Engineer: The target is a glutathione S-transferase family protein from Hyphomicrobiales: MLKLYGQARSRASRSLWMLEEIGLAYEHVPIRPYTESRSAEYLRINPNGHIPSLEDDGFVLWESLAINMYLAESYARSPLWPTGAKHHARVYQWSLWSANEIEPRIVRIAKGLHEKSSGPAAVAAELEQLSSALRILENSLNDRYLLGDDFTVADLNLASTLREPGEDGVSGIAPIDLASFPNVGRWLDRCSARPANRRVASMAD

The starting binder is this nanobody: QVQLQESGGGLVQPGGSLRLSCAASGTNNSLNFMGWYRQAPGKERELVASIFPGDITLYAESVEGRFTISRDNVKNTLYLQMNSLKPEDTAMYYCRDYIIGSWGQGTQVTVSS

Co-folded model of the target and the binder:
């Protein structure tokens, strides 16, 4: 039995999206971050006190992008888990890039804008770095998806980092006008239009 | 491509006011992620104020309470209202679009005692 821990309006949406793409039966345990995720009981599942976490017949895994790659390799394979070591290397490349070059920027910008936790220079610097990363992605999107004509877990991991299901623009910083990054915009729209993404967008917490 | 043109600088007495304008042209972009910078002689360029989606504004400590950043999306123009000006505010003022990374040419503000 697959269980996914975490409310739908959170990073757990990334792994809910992967489960919906696969089409396997799973139990959704919609715990809240920062409260229920810090309980003694949940810390036994994820010692970081973060969501999501996956449980697969006693096997416990955290980190949303790692969960997604595990699910793709174990249950989805092709085309979600593409064939061959070079394709796997690109999945790892884009997933690590998402975690290192995209997500921290989005988080810092969102905190600076909504919590006013940093000065304008710090927010501007993060926006410049995010814009540089989006330019790299823009120039890399030469096909329908990151690795070619098929949607893979690489697309899911990066797209879910950039945009939570049901949102426009880039997540956490209100709609960025992607007119300056038209390939990224079209690619995000294509990913968001997938039925599995739309099912997650409609989930209640 | 986006072109940014600052205007409204000039010579003013301490305690006076000026309103700077930054006209954006060459695209139909909204002014969602914009800022004003300044550079005094012999100093590095420093951020003064930023405006973000939802009209969220952030200010450098040195100008908070005295300066107000705003925008008019119909005129495609960014503004900086500068009140209670001090000699320390003397600088070349530049606007910037954070997403495109473009700069304006600058407008000089001089506050003389």
């Amino acid at each position: 039995m697959l269980k996914l821990y975490g409310q739908a309006r959170s990073r757990a949406s990334r792994s809910l999206w992967m489960l919906e793409e696969i089409g396997l039966a799973y139990e959704h345990v919609p715990i809240r971050p920062y409260t229920e995720s810090r309980s003694a009981e949940y810390l036994r599942i994820n010692p970081n006190g973060h969501i999501p976490s996956l449980e697969d017949d006693g096997f416990v895994l955290w980190e949303s992008l790692a969960i997604n790659m595990y699910l793709a390799e174990s249950y989805a394979r092709s085309p979600l888990w593409p064939t061959g070591a070079k394709h796997h290397a690109r999945v790892y490349q884009w997933s690590l890039w998402s975690a290192n070059e995209i997500e921290p920027r989005i988080v810092r910008i969102a905190k600076g804008l909504h919590e006013k936790s940093s000065g304008p220079a710090a927010v501007a610097a993060e926006l410049e770095q995010l814009s540089s990363a989006l330019r790299i992605l823009e120039n890399s999107l030469n096909d329908r998806y990151l690795l070619g004509d098929d949607f893979t877990v690489a697309d899911l991991n990066l797209a879910s980092t950039l945009r939570e299901p049901g949102e426009d623009g880039v997540s956490g910083i209100a709609p960025i006008d992607l007119a300056s990054f038209p390939n990224v915009g079209r690619w995000l729209d294509r990913c968001s239009a997938r039925p599995a993404n739309r099912r997650v967008a409609s989930m209640a917490d | 491509q986006v072109q940014l043109q600052e205007s409204g600088g000039g010579l003013v007495q301490p305690g006076g006011s000026l309103r700077l304008s930054c006209a954006a042209s060459g695209t139909n972009n909204s002014l969602n992620f914009m800022g004003w910078y300044r550079q005094a002689p012999g100093k590095e360029r420093e951020l003064v104020a930023s405006i973000f989606p939802g009209d969220i504004t952030l200010y450098a400590e040195s100008v908070e309470g005295r300066f107000t950043i705003s925008r008019d999306n119909v005129k495609n123009t960014l503004y900086l209202q500068m009140n209670s000006l001090k000699p320390e505010d003397t600088a070349m003022y530049y606007c910037r679009d954070y997403i495109i990374g473009s700069w304006g040419q600058g407008t000089q503000v001089t506050v003389s005692s």

Analyst: Every structure and binding outcome here is a computed prediction, not a measurement.

Engineer: Numbering sequentially along each chain, what does Tyr98Phe in the binder's CDR3 do?

Analyst: Predicted binding is improved, and this mutant becomes the running best. Both rings rest against Ala124 and Leu127 on a target helix, so the contacts alone don't explain the gain. Phenylalanine may suit these nonpolar residues because it has no hydroxyl to pull away from water.

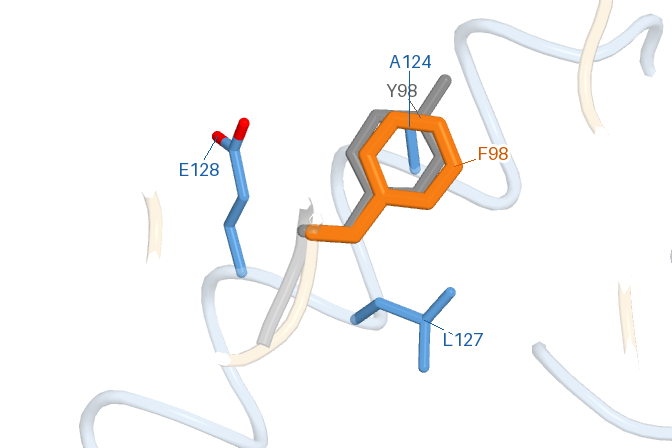
Tyr98Phe near target Ala124, Leu127 and Glu128, with the old side chain gray, the new one orange and target residues blue. Throughout, dashed lines are the polar contacts of just the one model drawn; the text counts only contacts that most of the models share.

Engineer: What about adding a hydroxyl in CDR2, with Phe52Tyr?

Analyst: The mutant is predicted to bind more tightly, so the mutation is carried forward. Tyrosine covers the same hydrophobic patch as phenylalanine, formed by target Leu113, Val123 and Leu127. No new hydrogen bond appears, which leaves the hydroxyl's advantage unexplained.

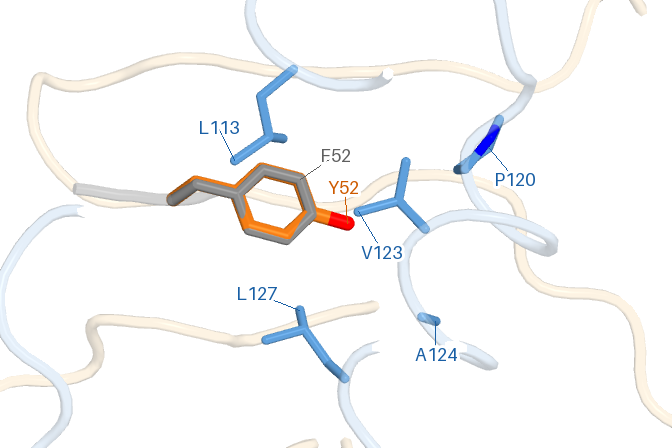
Phe52Tyr with target Leu113, Pro120, Val123, Ala124 and Leu127.

Engineer: How does Ile100Asn in CDR3 fare?

Analyst: Predicted binding is essentially unchanged, and Ile100 stays. Isoleucine only grazes target Arg135 and Ser180, whereas asparagine lies against Ser180 and hydrogen bonds to its side chain and backbone. Those bonds may simply replace ones that both partners would otherwise make with water.

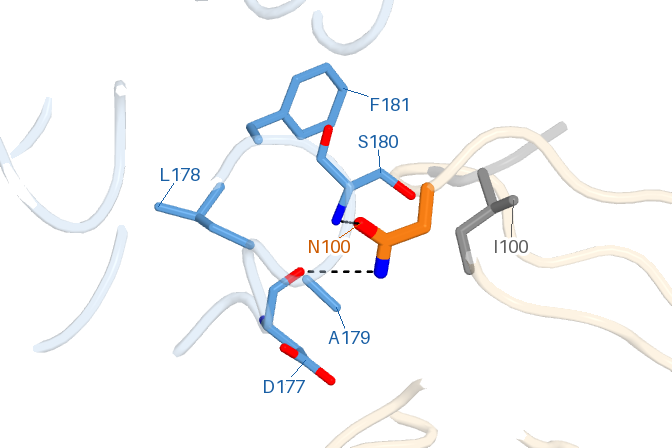
Ile100Asn beside the target stretch from Asp177 to Phe181.

Engineer: And Asn29Ala, in CDR1?

Analyst: It is computed to be about neutral and is not kept. Asparagine has a marginal contact with target Asp177, and alanine has no consistent partner. The amide apparently contributes little to the interface.

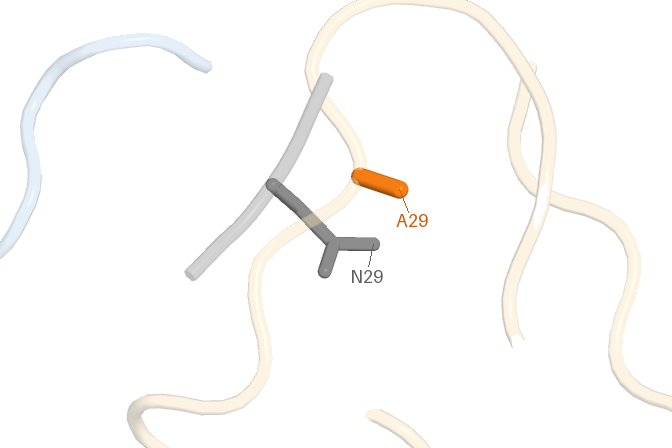
Asn29Ala, with the old binder superimposed on the new pose and no target residue near enough to draw.

Engineer: What happens with Phe33Tyr, also in CDR1?

Analyst: There is no clear predicted gain or loss, so the running best keeps Phe33. Phenylalanine touches target Leu127, Ile173 and Ile176, while tyrosine retains Leu127 and Ile176. The ring they share probably does the useful work, with the Ile173 contact mattering little.

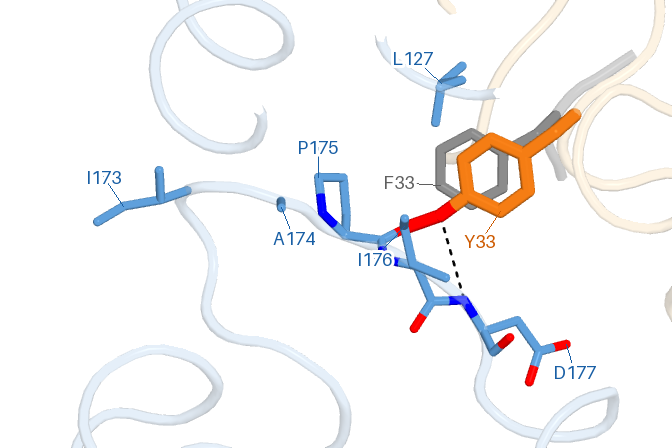
Phe33Tyr with target Leu127 and the stretch from Ile173 to Asp177.

Engineer: Back in CDR2, what does Tyr52Ile do?

Analyst: It brings a large predicted loss, and Tyr52 stays. Tyrosine spans target Leu113, Val123 and Leu127, but the isoleucine mutant cannot be placed reliably on the target, so its contacts are unknown. My inference is that a shorter, branched side chain cannot stand in for a broad ring, even though it is hydrophobic.

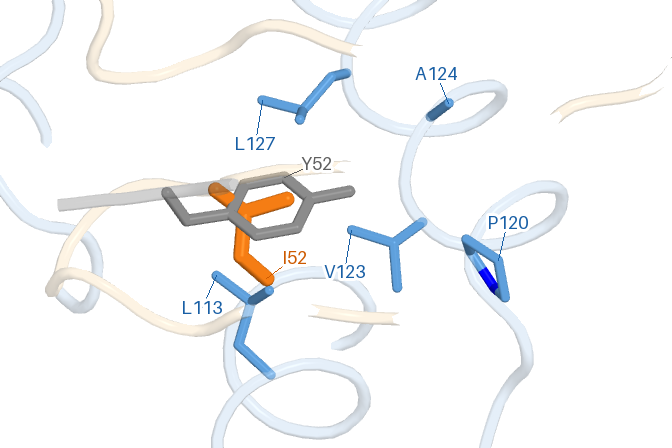
Tyr52Ile, superimposed on the earlier design's pose, with target Leu113, Val123 and Leu127.

Engineer: How about Thr57Gln in the same loop?

Analyst: Predicted binding stays about level, and the mutation is left out. Threonine and glutamine both just brush target Lys116. The longer side chain finds no firmer interaction despite its extra reach.

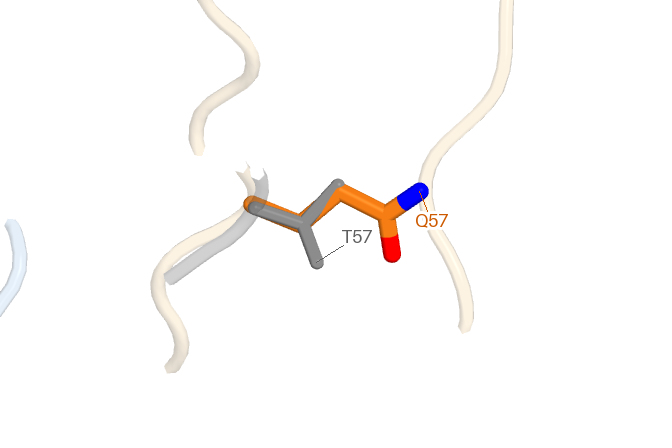
Thr57Gln, with no target residue close enough to be shown.

Engineer: What does Ile99Ala do in CDR3?

Analyst: It is predicted to destabilize the complex severely, so Ile99 remains. Isoleucine leans on target Phe181 while its backbone hydrogen bonds to target Ser131. The alanine mutant has no dependable binding arrangement. Since alanine could in principle make the same backbone bond, the missing hydrophobic bulk is the likelier cause.

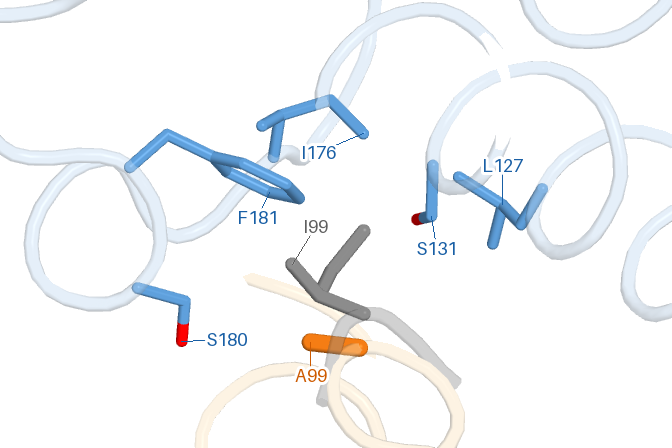
Ile99Ala with target Leu127, Ser131, Ile176, Ser180 and Phe181.

Engineer: What is the result for Asn28Thr in CDR1?

Analyst: Predicted binding is effectively unchanged, and Asn28 is retained. Its glancing contact with target Asp177 disappears, and threonine picks up nothing lasting in return. That suggests the interface depends little on this side chain.

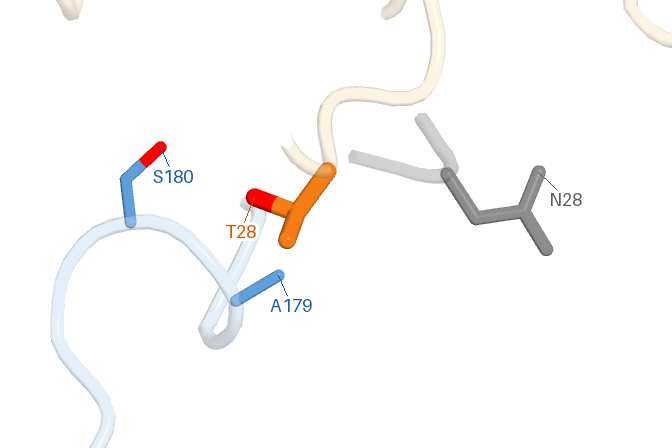
Asn28Thr near target Ala179 and Ser180.

Engineer: And Gly101Gln in CDR3?

Analyst: That is computed to be favorable, and the mutant becomes the running best. Glycine has no stable contact with the target. Glutamine lies along target Glu128 and hydrogen bonds both to that residue's backbone and to target Ser132. Binder Arg96 and Phe98 also gain packing against Glu128. The amide seems to extend the interface onto the polar part of this helix while helping nearby binder residues settle against it.

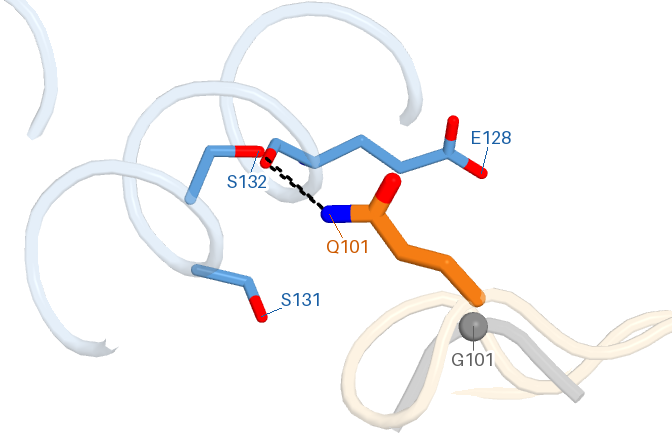
Gly101Gln with target Glu128, Ser131 and Ser132.

Engineer: How does Ser50Thr in CDR2 compare with that running best?

Analyst: It is predicted to bind more weakly, so Ser50 stays. Serine scarcely reaches target Pro120, while threonine presses against it. The added contact doesn't explain a loss by itself, but the extra methyl group may crowd a spot where the surfaces already fit.

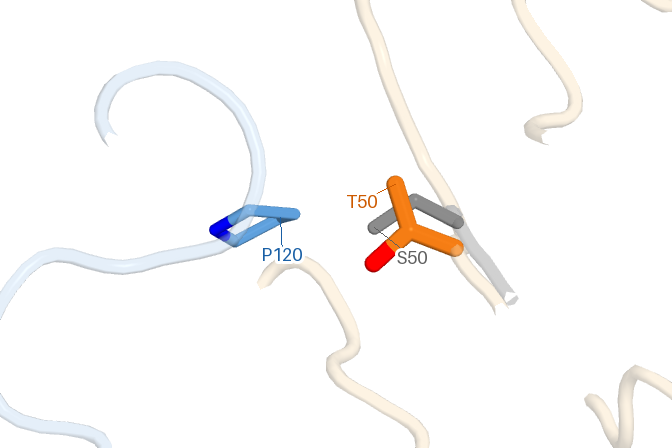
Ser50Thr beside target Pro120.

Engineer: What does Phe33Tyr do now that the binder carries Gln101?

Analyst: Predicted binding is again about the same, and phenylalanine stays. Both rings contact target Leu127 and Ile176. This time tyrosine adds a hydrogen bond to the backbone of target Pro175, while binder Leu47 in the framework loses its contact with target Ala121. These changes may offset each other, or each may be worth little.

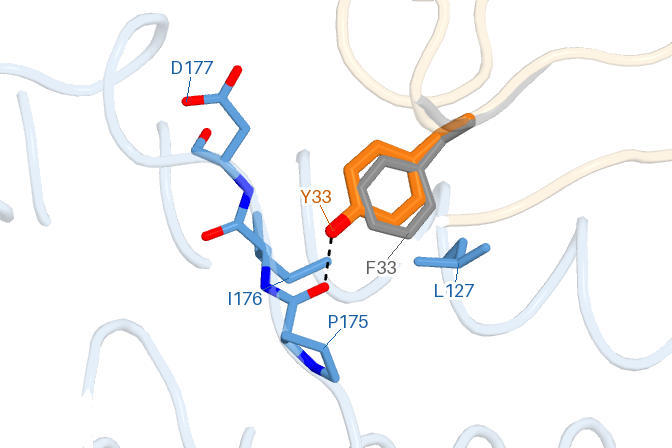
Phe33Tyr with target Leu127, Pro175, Ile176 and Asp177.

Engineer: What about Ile100Leu in CDR3?

Analyst: The computed effect is neutral, so it is not carried forward. Either isomer only skims target Ser180, and the contact between binder Leu47 and target Ala121 drops out in this mutant too. Taken with the asparagine result, this suggests that position 100 sits at a tolerant edge of the interface.

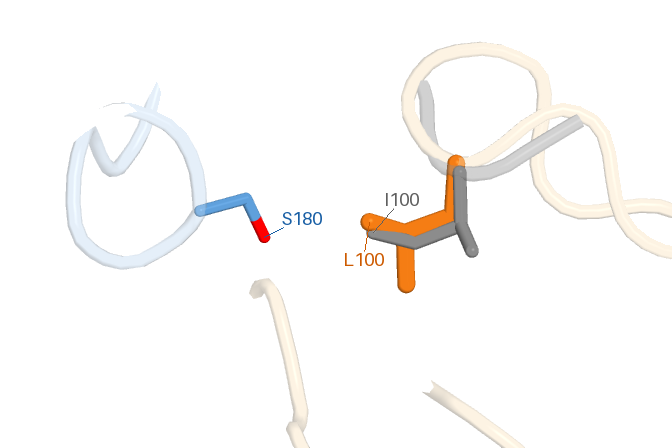
Ile100Leu beside target Ser180.

Engineer: How does Tyr52Val in CDR2 turn out?

Analyst: Predicted binding is sharply reduced, and the running best keeps tyrosine. No trustworthy pose emerges to compare with the ring's contacts on target Leu113, Val123 and Leu127. Like isoleucine, valine branches close to the backbone, and it probably lacks the reach and flat surface to cover that patch.

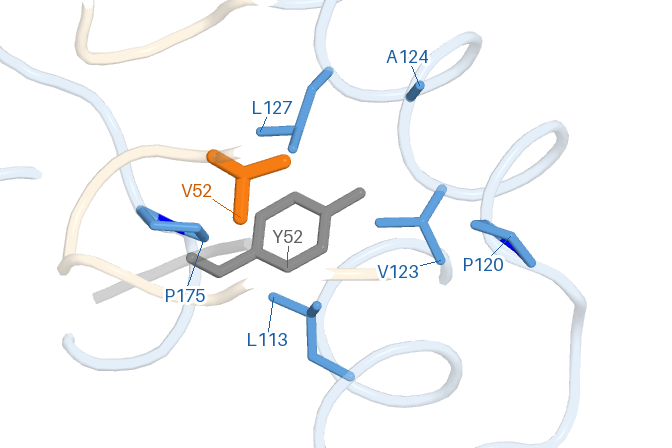
Tyr52Val, superimposed on the earlier design's pose, with target Leu113, Val123, Leu127 and Pro175.

Engineer: And Arg96Tyr in CDR3?

Analyst: This is a predicted loss, so Arg96 remains. Arginine sits against target Glu128 and forms a salt bridge with it. Tyrosine still touches Glu128 and hydrogen bonds to it, but carries no positive charge. Binder Phe98 and Gln101 also lose their packing against Glu128, as does binder Leu47 against target Ala121. A neutral hydrogen bond appears to be a poor substitute for the charge pair, and the ring may disturb its neighbors.

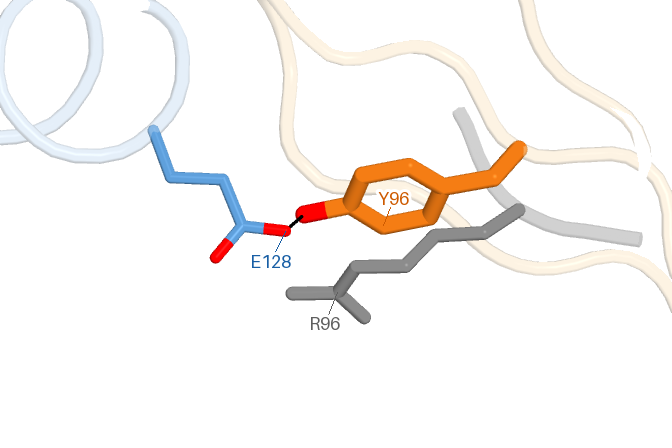
Arg96Tyr beside target Glu128.

Engineer: What comes of Ile99His in the same loop?

Analyst: It is computed to be strongly unfavorable and is not kept. Histidine holds no persistent target contact, giving up isoleucine's backbone bond to target Ser131 and its packing with target Phe181. The effect spreads: binder Phe33 loses target Leu127, and binder Arg96 loses both its packing and its salt bridge with target Glu128. With the alanine result, this suggests that Ile99 anchors the pose in a way that neither a small side chain nor a polar ring reproduces.

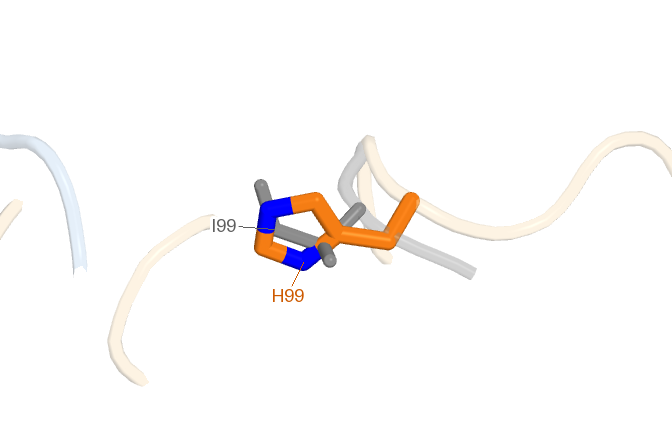
Ile99His, with the old binder superimposed on the new pose and no target residue near enough to draw.

Engineer: What does Tyr52Met do in CDR2?

Analyst: The mutant is predicted to bind far more weakly, so Tyr52 stays. Methionine reaches target Leu113 and Leu127 but misses Val123, and new packing between binder Ile99 and target Ser131 does not make up the loss. Since isoleucine and valine also fare badly, the patch seems to need an aromatic ring's shape as well as hydrophobicity.

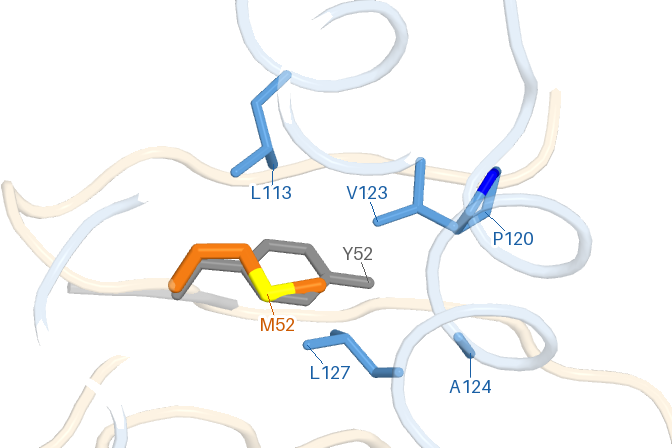
Tyr52Met with target Leu113, Pro120, Val123, Ala124 and Leu127.

Engineer: Which design is best overall?

Analyst: The predictions favor this sequence: QVQLQESGGGLVQPGGSLRLSCAASGTNNSLNFMGWYRQAPGKERELVASIYPGDITLYAESVEGRFTISRDNVKNTLYLQMNSLKPEDTAMYYCRDFIIQSWGQGTQVTVSS

It carries Phe52Tyr + Tyr98Phe + Gly101Gln. It is predicted to bind far more tightly than the starting nanobody, and its interface is modeled with confidence.

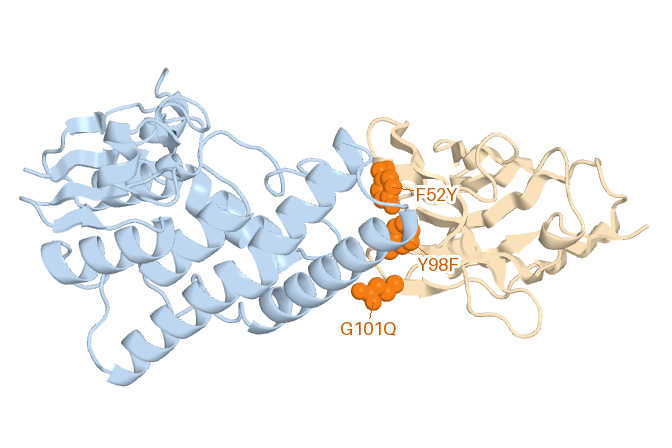
The whole final complex, with the target pale blue, the binder pale orange and the side chains that differ from the start as orange spheres.

Engineer: So what does this target want from a binder?

Analyst: The predictions favor aromatic rings around target Leu127. Binder position 52 does best with tyrosine, which also covers target Leu113 and Val123. Position 98 prefers phenylalanine to tyrosine beside target Ala124, and position 33 accepts either ring against target Ile176. Binder Leu47 and Leu58 extend the nonpolar contact around target Pro120, though no mutant tests them.

In CDR3, the predictions favor isoleucine at 99, with its side chain on target Phe181 and its backbone bonded to target Ser131. They also favor polar partners for target Glu128: a positive arginine at 96 for the salt bridge, and a glutamine at 101 that reaches target Ser132 as well.

The changes to avoid, by these predictions, are swapping the ring at 52 for an aliphatic chain, putting alanine or histidine at 99, trading Arg96 for tyrosine, and enlarging Ser50 to threonine. The mutations tried at binder positions 28, 29, 57 and 100 make little difference, although Asn28 does touch target Ala179 in the final model. An extra hydrogen bond is no guarantee either: those to target loop residues Pro175 and Ser180 leave predicted binding unchanged, while those to the helix at Glu128 and Ser132 come with added packing and a predicted gain.